# A nanobody against the bacterial ribonuclease P protein component

A leucine on one of the target's helices lay at the centre of this site, where side chains from the nanobody's CDR2 and CDR3 loops met. Around it spread a hydrophobic patch bordered by charged residues. The target was the protein component of bacterial ribonuclease P, the enzyme that trims precursor tRNA. All structures and binding outcomes described here were computed, and none came from an assay.

Target sequence: MVPKKQQGLSSGERIKSKKDFDELYSSGKILISSDQKIKAIYLIKENSEKAVKIAAVVSKKLGKAVWRNRVKRLIKEAYRLNKREIISSSINAGKNIKLIFSAYALSEKKNKKIGLNEIVPGVLEALSIIKKTL

Starting nanobody: QLQLVESGGGLVQPGGSLRLSCEASGFTFSLYPMAWYRQAPGKQRELVAFINSDGQALYADSVKGRFTISRDNAKNTVYLQMNSLRPEDTAIYYCAKFASLSSSELYIYWGKGTPVTVSS

Co-folded model of the target and the binder:
Amino acid sequence: MVPKKQQGLSSGERIKSKKDFDELYSSGKILISSDQKIKAIYLIKENSEKAVKIAAVVSKKLGKAVWRNRVKRLIKEAYRLNKREIISSSINAGKNIKLIFSAYALSEKKNKKIGLNEIVPGVLEALSIIKKTL
Amino acid sequence: QLQLVESGGGLVQPGGSLRLSCEASGFTFSLYPMAWYRQAPGKQRELVAFINSDGQALYADSVKGRFTISRDNAKNTVYLQMNSLRPEDTAIYYCAKFASLSSSELYIYWGKGTPVTVSS
Repeated sequence: MVPKKQQGLSSGERIKSKKDFDELYSSGKILISSDQKIKAIYLIKENSEKAVKIAAVVSKKLGKAVWRNRVKRLIKEAYRLNKREIISSSINAGKNIKLIFSAYALSEKKNKKIGLNEIVPGVLEALSIIKKTL
Repeated sequence: QLQLVESGGGLVQPGGSLRLSCEASGFTFSLYPMAWYRQAPGKQRELVAFINSDGQALYADSVKGRFTISRDNAKNTVYLQMNSLRPEDTAIYYCAKFASLSSSELYIYWGKGTPVTVSS
């Protein structure tokens, strides 16, 4: 079987528990990218689990399911190709990072076609800022 | 100082191919993601292809399957192979580097661009 390369996020890289989502929404720090398109909610903790976990969440009011799922996929792809440095920094700093990416000033009505332009710069900016806080 | 110098643009017929190059200097090239953007007359600049430091790539839907971004870290160069060119690919193509200017912002450095015209 041919080895799969450049695959998506593993199960251990995704936020799945209601407890984690609730904690992020109640206590997470909020960052909005300078282009106003990407919002990140994140928590950094010192513990023995040195990992970075993410979720992509897009509000139902912003567009129909196909549009929302495209935004989520683009966010995850942008993260996946740019995750190495923040993971390395998490390990080196002895810190656990959980973050939710979402659309901020984007909607299907305003951005019927959504692509790399709308997603990649904001995701990279959020990762750079969070990495520097470690 | 940071420089991004694009080359390889030109006039080509529909269905043709071009290979763009961007020579980078003034930073440690191998550590940074690179991108190609394009701007057609009267349009906003759009991200066409993105490549991380490990050579993994993302593409805009409009070019997927026709364009290939690659990099040669030994030569400080990023490439865009453009196949099956269409008139709608006509644009000025820009090499881009992403960098943080501060702890709270990301800045994009641009080259001067190389024009590509696809017409019969």

Numbering runs sequentially along each chain and follows no antibody scheme. Each variant was built on, and compared with, the best design so far, called the baseline.

In the starting model, the central leucine was target L124, and CDR2 also covered target L81. At the margins, binder D54 and D61 formed salt bridges with target R84 and R70, respectively, while binder framework residue L47 lay against target L116, N117 and V120.

## The patch around target L81 and L124

L106A shortened a CDR3 leucine that had rested on target P121, L124 and E125. Predicted affinity was essentially unchanged, and the leucine was retained. The alanine made no stable contact, binder L47 lost its backbone hydrogen bond to target N117, and binder N52 no longer packed against target L81. These interactions apparently contributed little on balance.

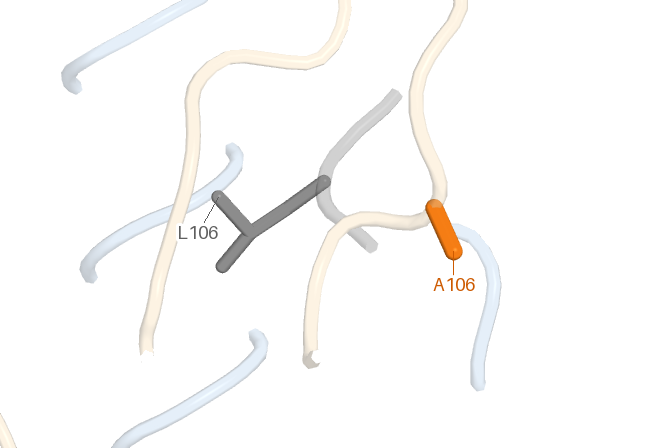
L106A, with the earlier binder overlaid on the new pose, the old side chain gray and the new one orange; target residues, blue in the close-ups, are too distant to appear here. Dashes in these pictures mark polar contacts in a single prediction; a bond that most other predictions lack is treated as absent in the text.

F50L replaced the CDR2 phenylalanine that had spanned target L81, N82, V120 and L124. Predicted affinity fell sharply, and the nanobody could not be placed reliably on the target. Since leucine is also hydrophobic, the site probably depended on the breadth and flat shape of the ring.

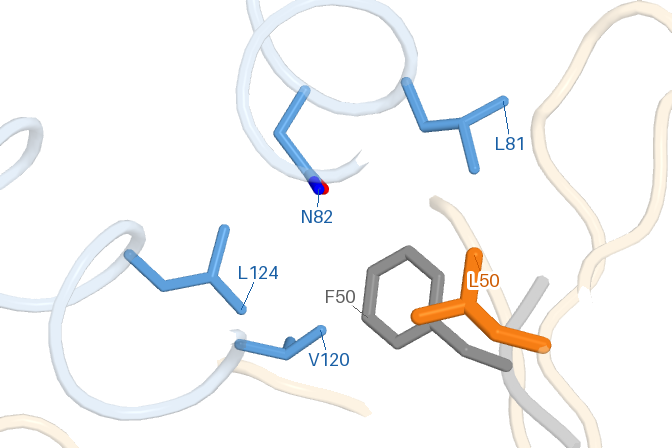
F50L beside target L81, N82, V120 and L124.

Further along CDR2, Q56S shortened a glutamine that had leaned on target L81. The mutation was computed to be strongly unfavorable and left the binding mode uncertain. Serine may have been too short to cover the leucine as the methylene groups of glutamine had.

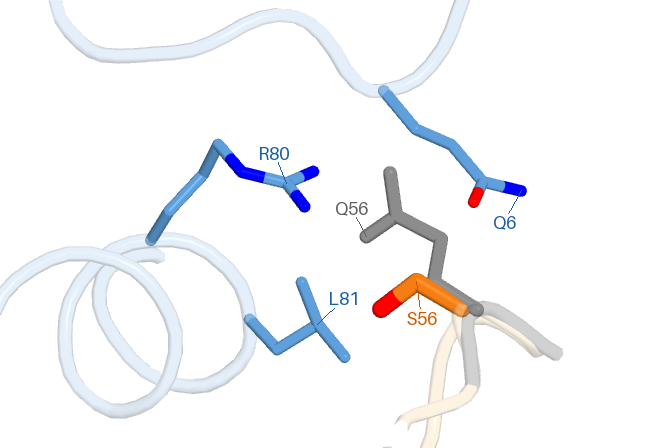
Q56S overlaid on the baseline pose, with target Q6, R80 and L81.

Q56T exchanged the same neighbour of target L81 for threonine. The modelled interaction became much weaker, with no dependable arrangement of the complex. An extra methyl group close to the backbone evidently could not substitute for glutamine's reach and flexibility.

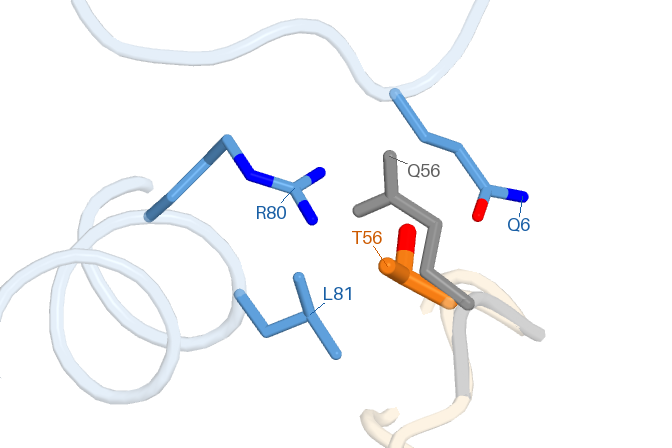
Q56T overlaid on the baseline pose, with target Q6, R80 and L81.

In CDR3, F98R put arginine in place of a ring that had contacted target L124. This was predicted to impair binding severely, and no convincing complex emerged. A likely cause was the cost of bringing a charged guanidinium group against a nonpolar surface.

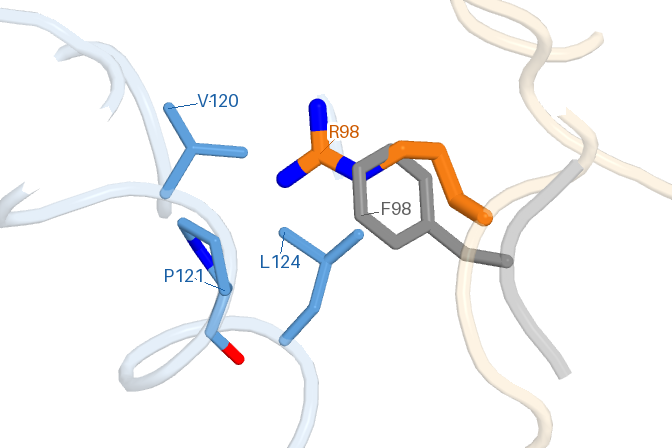
F98R superimposed on the baseline pose, near target V120, P121 and L124.

P33A altered a CDR1 proline that had only grazed target N82 and L124. Predicted affinity dropped steeply, and the nanobody's placement became unreliable. Such light contacts did not explain the loss, although the proline may have helped to hold the loop in shape.

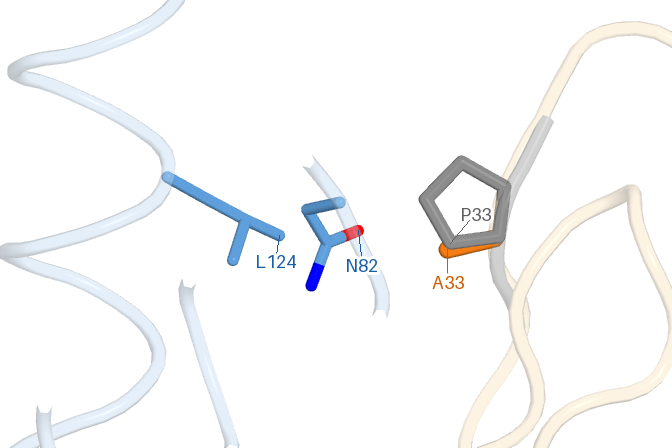
P33A superimposed on the baseline pose, near target N82 and L124.

F98W enlarged the CDR3 ring that had sat against target L124. The change was computed to be highly unfavorable and yielded no trustworthy binding mode. Taken with the arginine variant, this suggested a space fitted to phenylalanine, where aromatic character alone was insufficient.

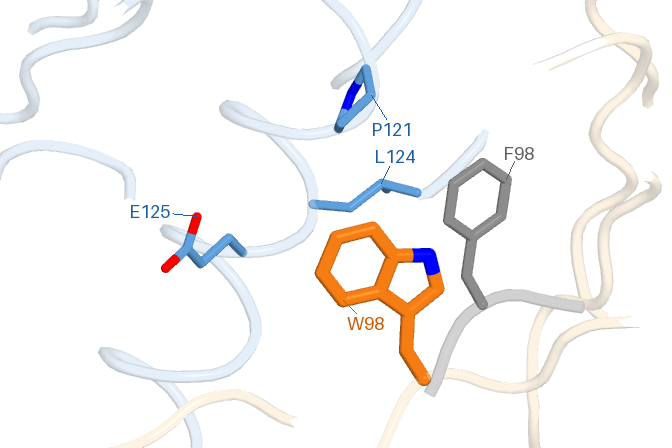
F98W with target P121, L124 and E125.

## CDR3 and the surface near target E85

A99P introduced proline at a CDR3 position that had made no persistent contact. Predicted affinity rose, and this variant became the baseline. P99 itself only brushed target L124, but binder L101 now packed against target E85 and L127, and the backbone of binder S102 hydrogen-bonded to E85.

In exchange, binder S100 lost its hydrogen bond to target K132, and binder L47 gave up its backbone bond to target N117 and its packing against V120. Because proline restricts backbone rotation, the benefit plausibly came from a loop shape that presented the following residues better.

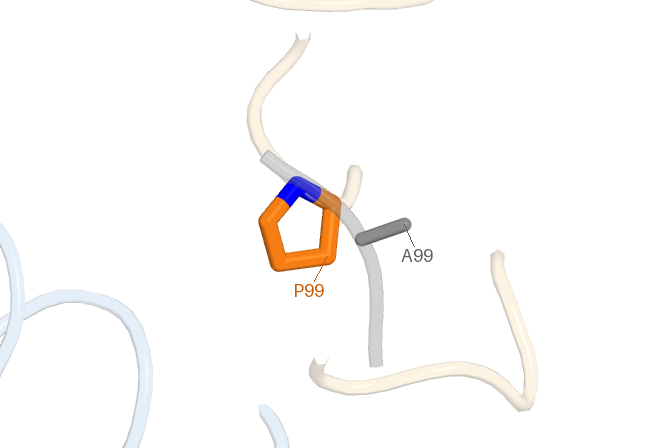
A99P, with no target residue near enough to be drawn.

L101K placed a charge where the binder leucine had lain against target E85 and L127, its backbone hydrogen-bonded to E85 and K131. The modelled interaction weakened greatly, and no reliable complex was obtained. Lysine could in principle have paired with E85, but poorer nonpolar packing and the nearby positive charge of K131 may have outweighed that attraction.

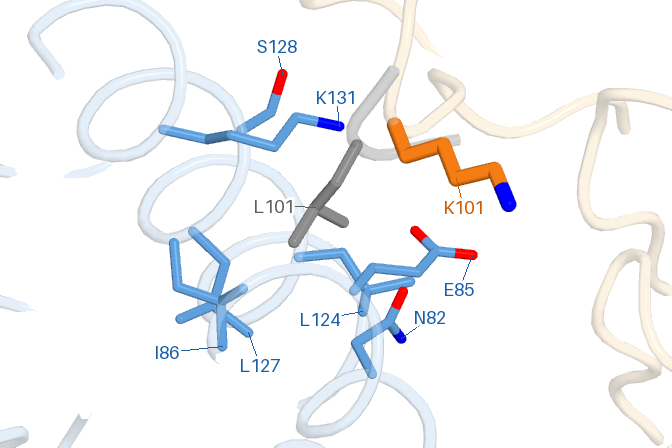
L101K among target N82, E85, I86, L124, L127, S128 and K131.

S102E replaced a serine that had hydrogen-bonded to target E85 through both backbone and side chain. Predicted affinity fell far below the baseline, and the bound geometry was uncertain. The mutation removed a hydroxyl donor and probably brought two carboxylates close enough to repel.

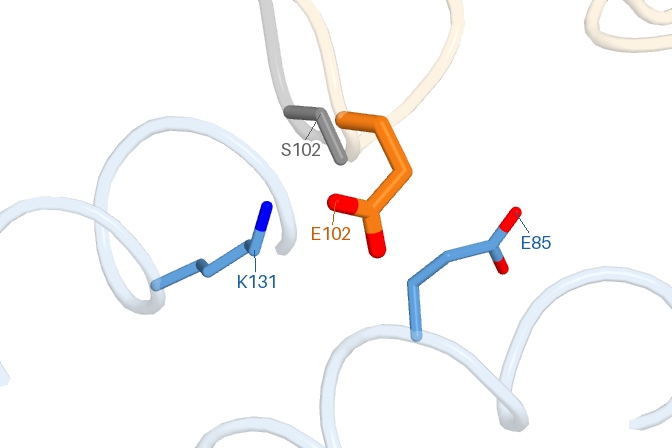
S102E beside target E85 and K131.

## The CDR2 face and the flanks of CDR3

F50T substituted a small, partly polar residue for the ring that covered target N82, V120 and L124 in this baseline. It was predicted to impair binding heavily, with no credible placement on the target. As with leucine at this position, the loss pointed to a need for broad aromatic coverage.

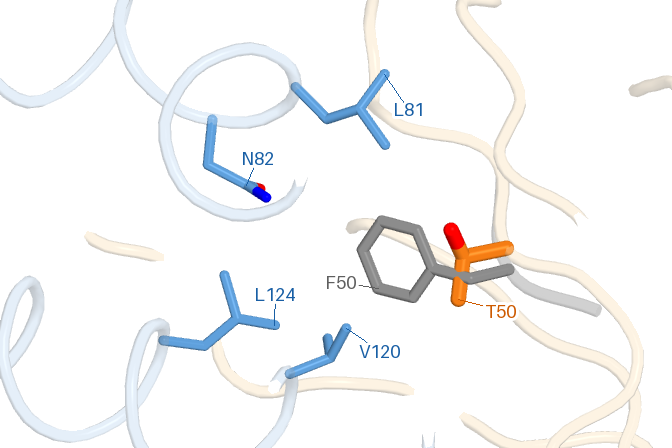
F50T with target L81, N82, V120 and L124.

L58M/E105S changed both a CDR2 leucine that had touched target E77, L81 and L116 and a CDR3 glutamate with no lasting contact. The modelled interaction grew stronger, and both mutations joined A99P in the baseline. M58 kept the leucine's partners and also reached target A78 and V120, while S105 remained without a steady partner. The backbone of binder S103 gained a hydrogen bond to target K132, and that of binder S102 lost its bond to target E85.

Flexible, unbranched methionine may have fitted better between the helices, and removing the glutamate may have eased the positioning of CDR3. Neither mutation was examined alone, so the gain could not be assigned to either.

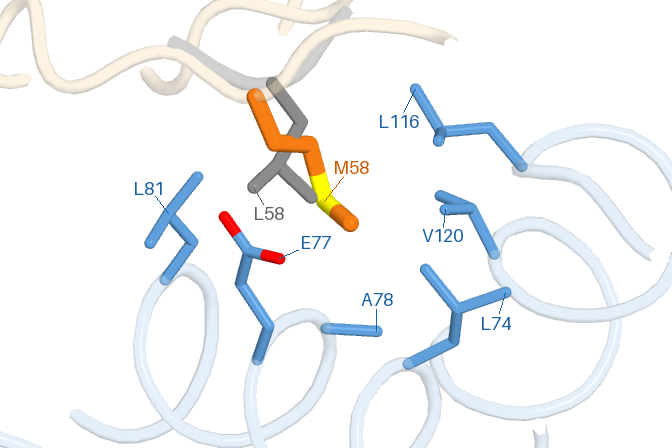
L58M, from L58M/E105S, among target L74, E77, A78, L81, L116 and V120.

Q56W/S100R enlarged the CDR2 glutamine beside target L81 and a CDR3 serine in marginal contact with target E85 and S128. The pair was computed to be very unfavorable and gave no well-defined complex. Crowding at either position was possible, but the two effects could not be separated.

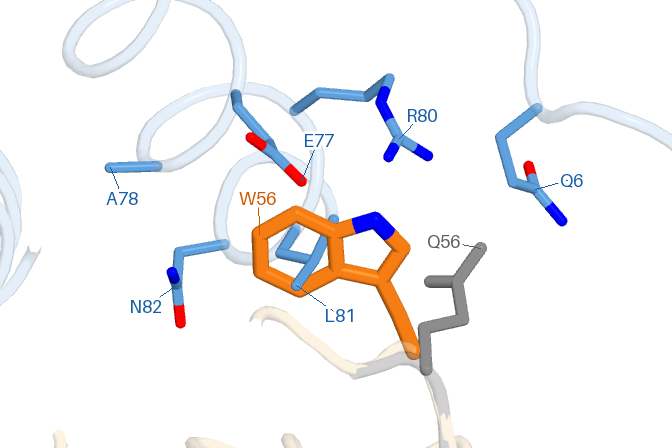
Q56W, from Q56W/S100R, overlaid on the baseline pose with target Q6, E77, A78, R80, L81 and N82.

Y107K exchanged a CDR3 tyrosine that had no stable contact with the target. It was predicted to improve binding and was carried into the baseline. The lysine formed no stable contact either, so the interface did not account for the gain. An indirect effect on loop conformation or overall charge remained conjecture.

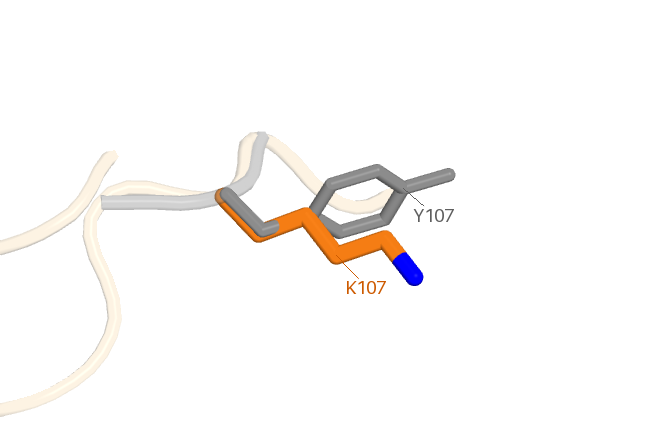
Y107K, with no target residue within drawing distance.

## The rims beside target L81 and L127

Q56Y put a phenolic ring where the baseline's glutamine only skimmed target R80 and L81. Predicted affinity fell by a wide margin. Yet the tyrosine packed against target K4, K5 and L81, binder N52 gained packing against L81, and the backbone of binder D54 hydrogen-bonded to K4. The added contacts did not explain the loss. With smaller replacements also unfavorable, glutamine appeared to offer a suitable balance of length, flexibility and polarity.

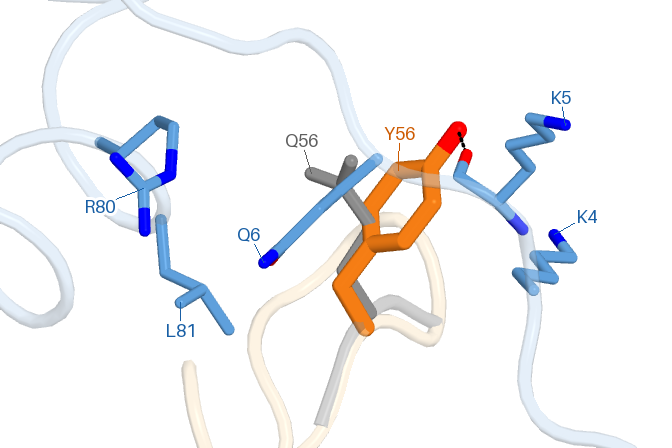
Q56Y with target K4, K5, Q6, R80 and L81.

L101Y replaced the leucine that by now nestled among target E85, L127, S128 and K131, with a backbone hydrogen bond to E85. The modelled interaction became weaker. Tyrosine still packed against E85 and K131 but not against L127 or S128. Binder S102 lost its hydrogen bonds to target E85 and K131, although binder P33 gained packing against target L124. The ring was probably too large to settle where leucine had, disturbing the adjacent serine.

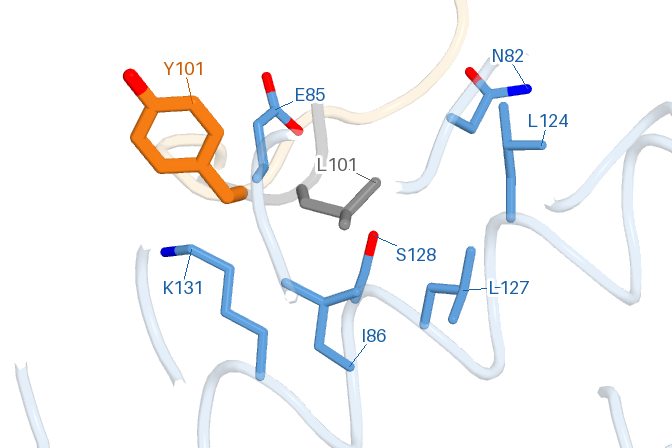
L101Y among target N82, E85, I86, L124, L127, S128 and K131.

## The interface as a whole

The best design carried L58M/A99P/E105S/Y107K. Its predicted binding was far better than that of the starting nanobody, and its interface was modelled with confidence.

Final nanobody: QLQLVESGGGLVQPGGSLRLSCEASGFTFSLYPMAWYRQAPGKQRELVAFINSDGQAMYADSVKGRFTISRDNAKNTVYLQMNSLRPEDTAIYYCAKFPSLSSSSLKIYWGKGTPVTVSS

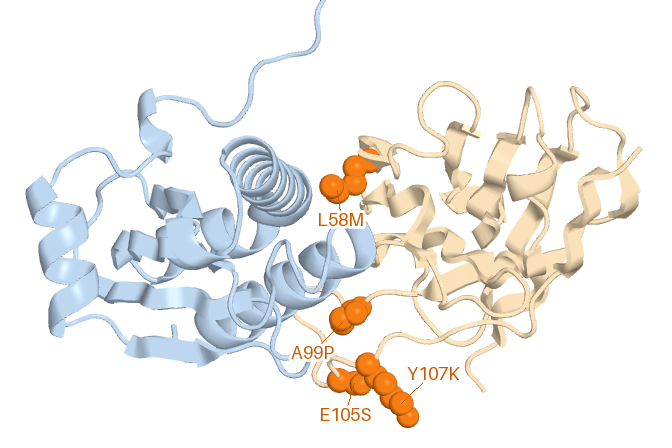
The final complex, with the target pale blue, the binder pale orange and the side chains that differ from the start shown as orange spheres.

The predictions favored a closely fitted hydrophobic centre: phenylalanines at binder positions 50 and 98 over target L124, and leucine at 101 against target L127. Methionine at 58, reaching target A78 and V120, was favored in combination with serine at 105. Prolines at 33 and 99, glutamine at 56 and lysine at 107 were preferred despite little or no direct contact, whereas position 106 tolerated alanine.

Polar contacts framed this centre in the final model. Binder D54 and D61 paired with target R84 and R70, binder Y37 hydrogen-bonded to target N117, and binder N52 to the backbone of target L81. In CDR3, the small hydroxyl side chain of S102 engaged target E85 and K131, and the backbones of S103 and S104 met target K132.

The predictions argued against shrinking binder F50, enlarging or charging F98 or L101, placing an acid at 102, trading P33 for alanine, or making Q56 short or aromatic. Overall, they favored side chains that matched the existing surface over added bulk or charge within it.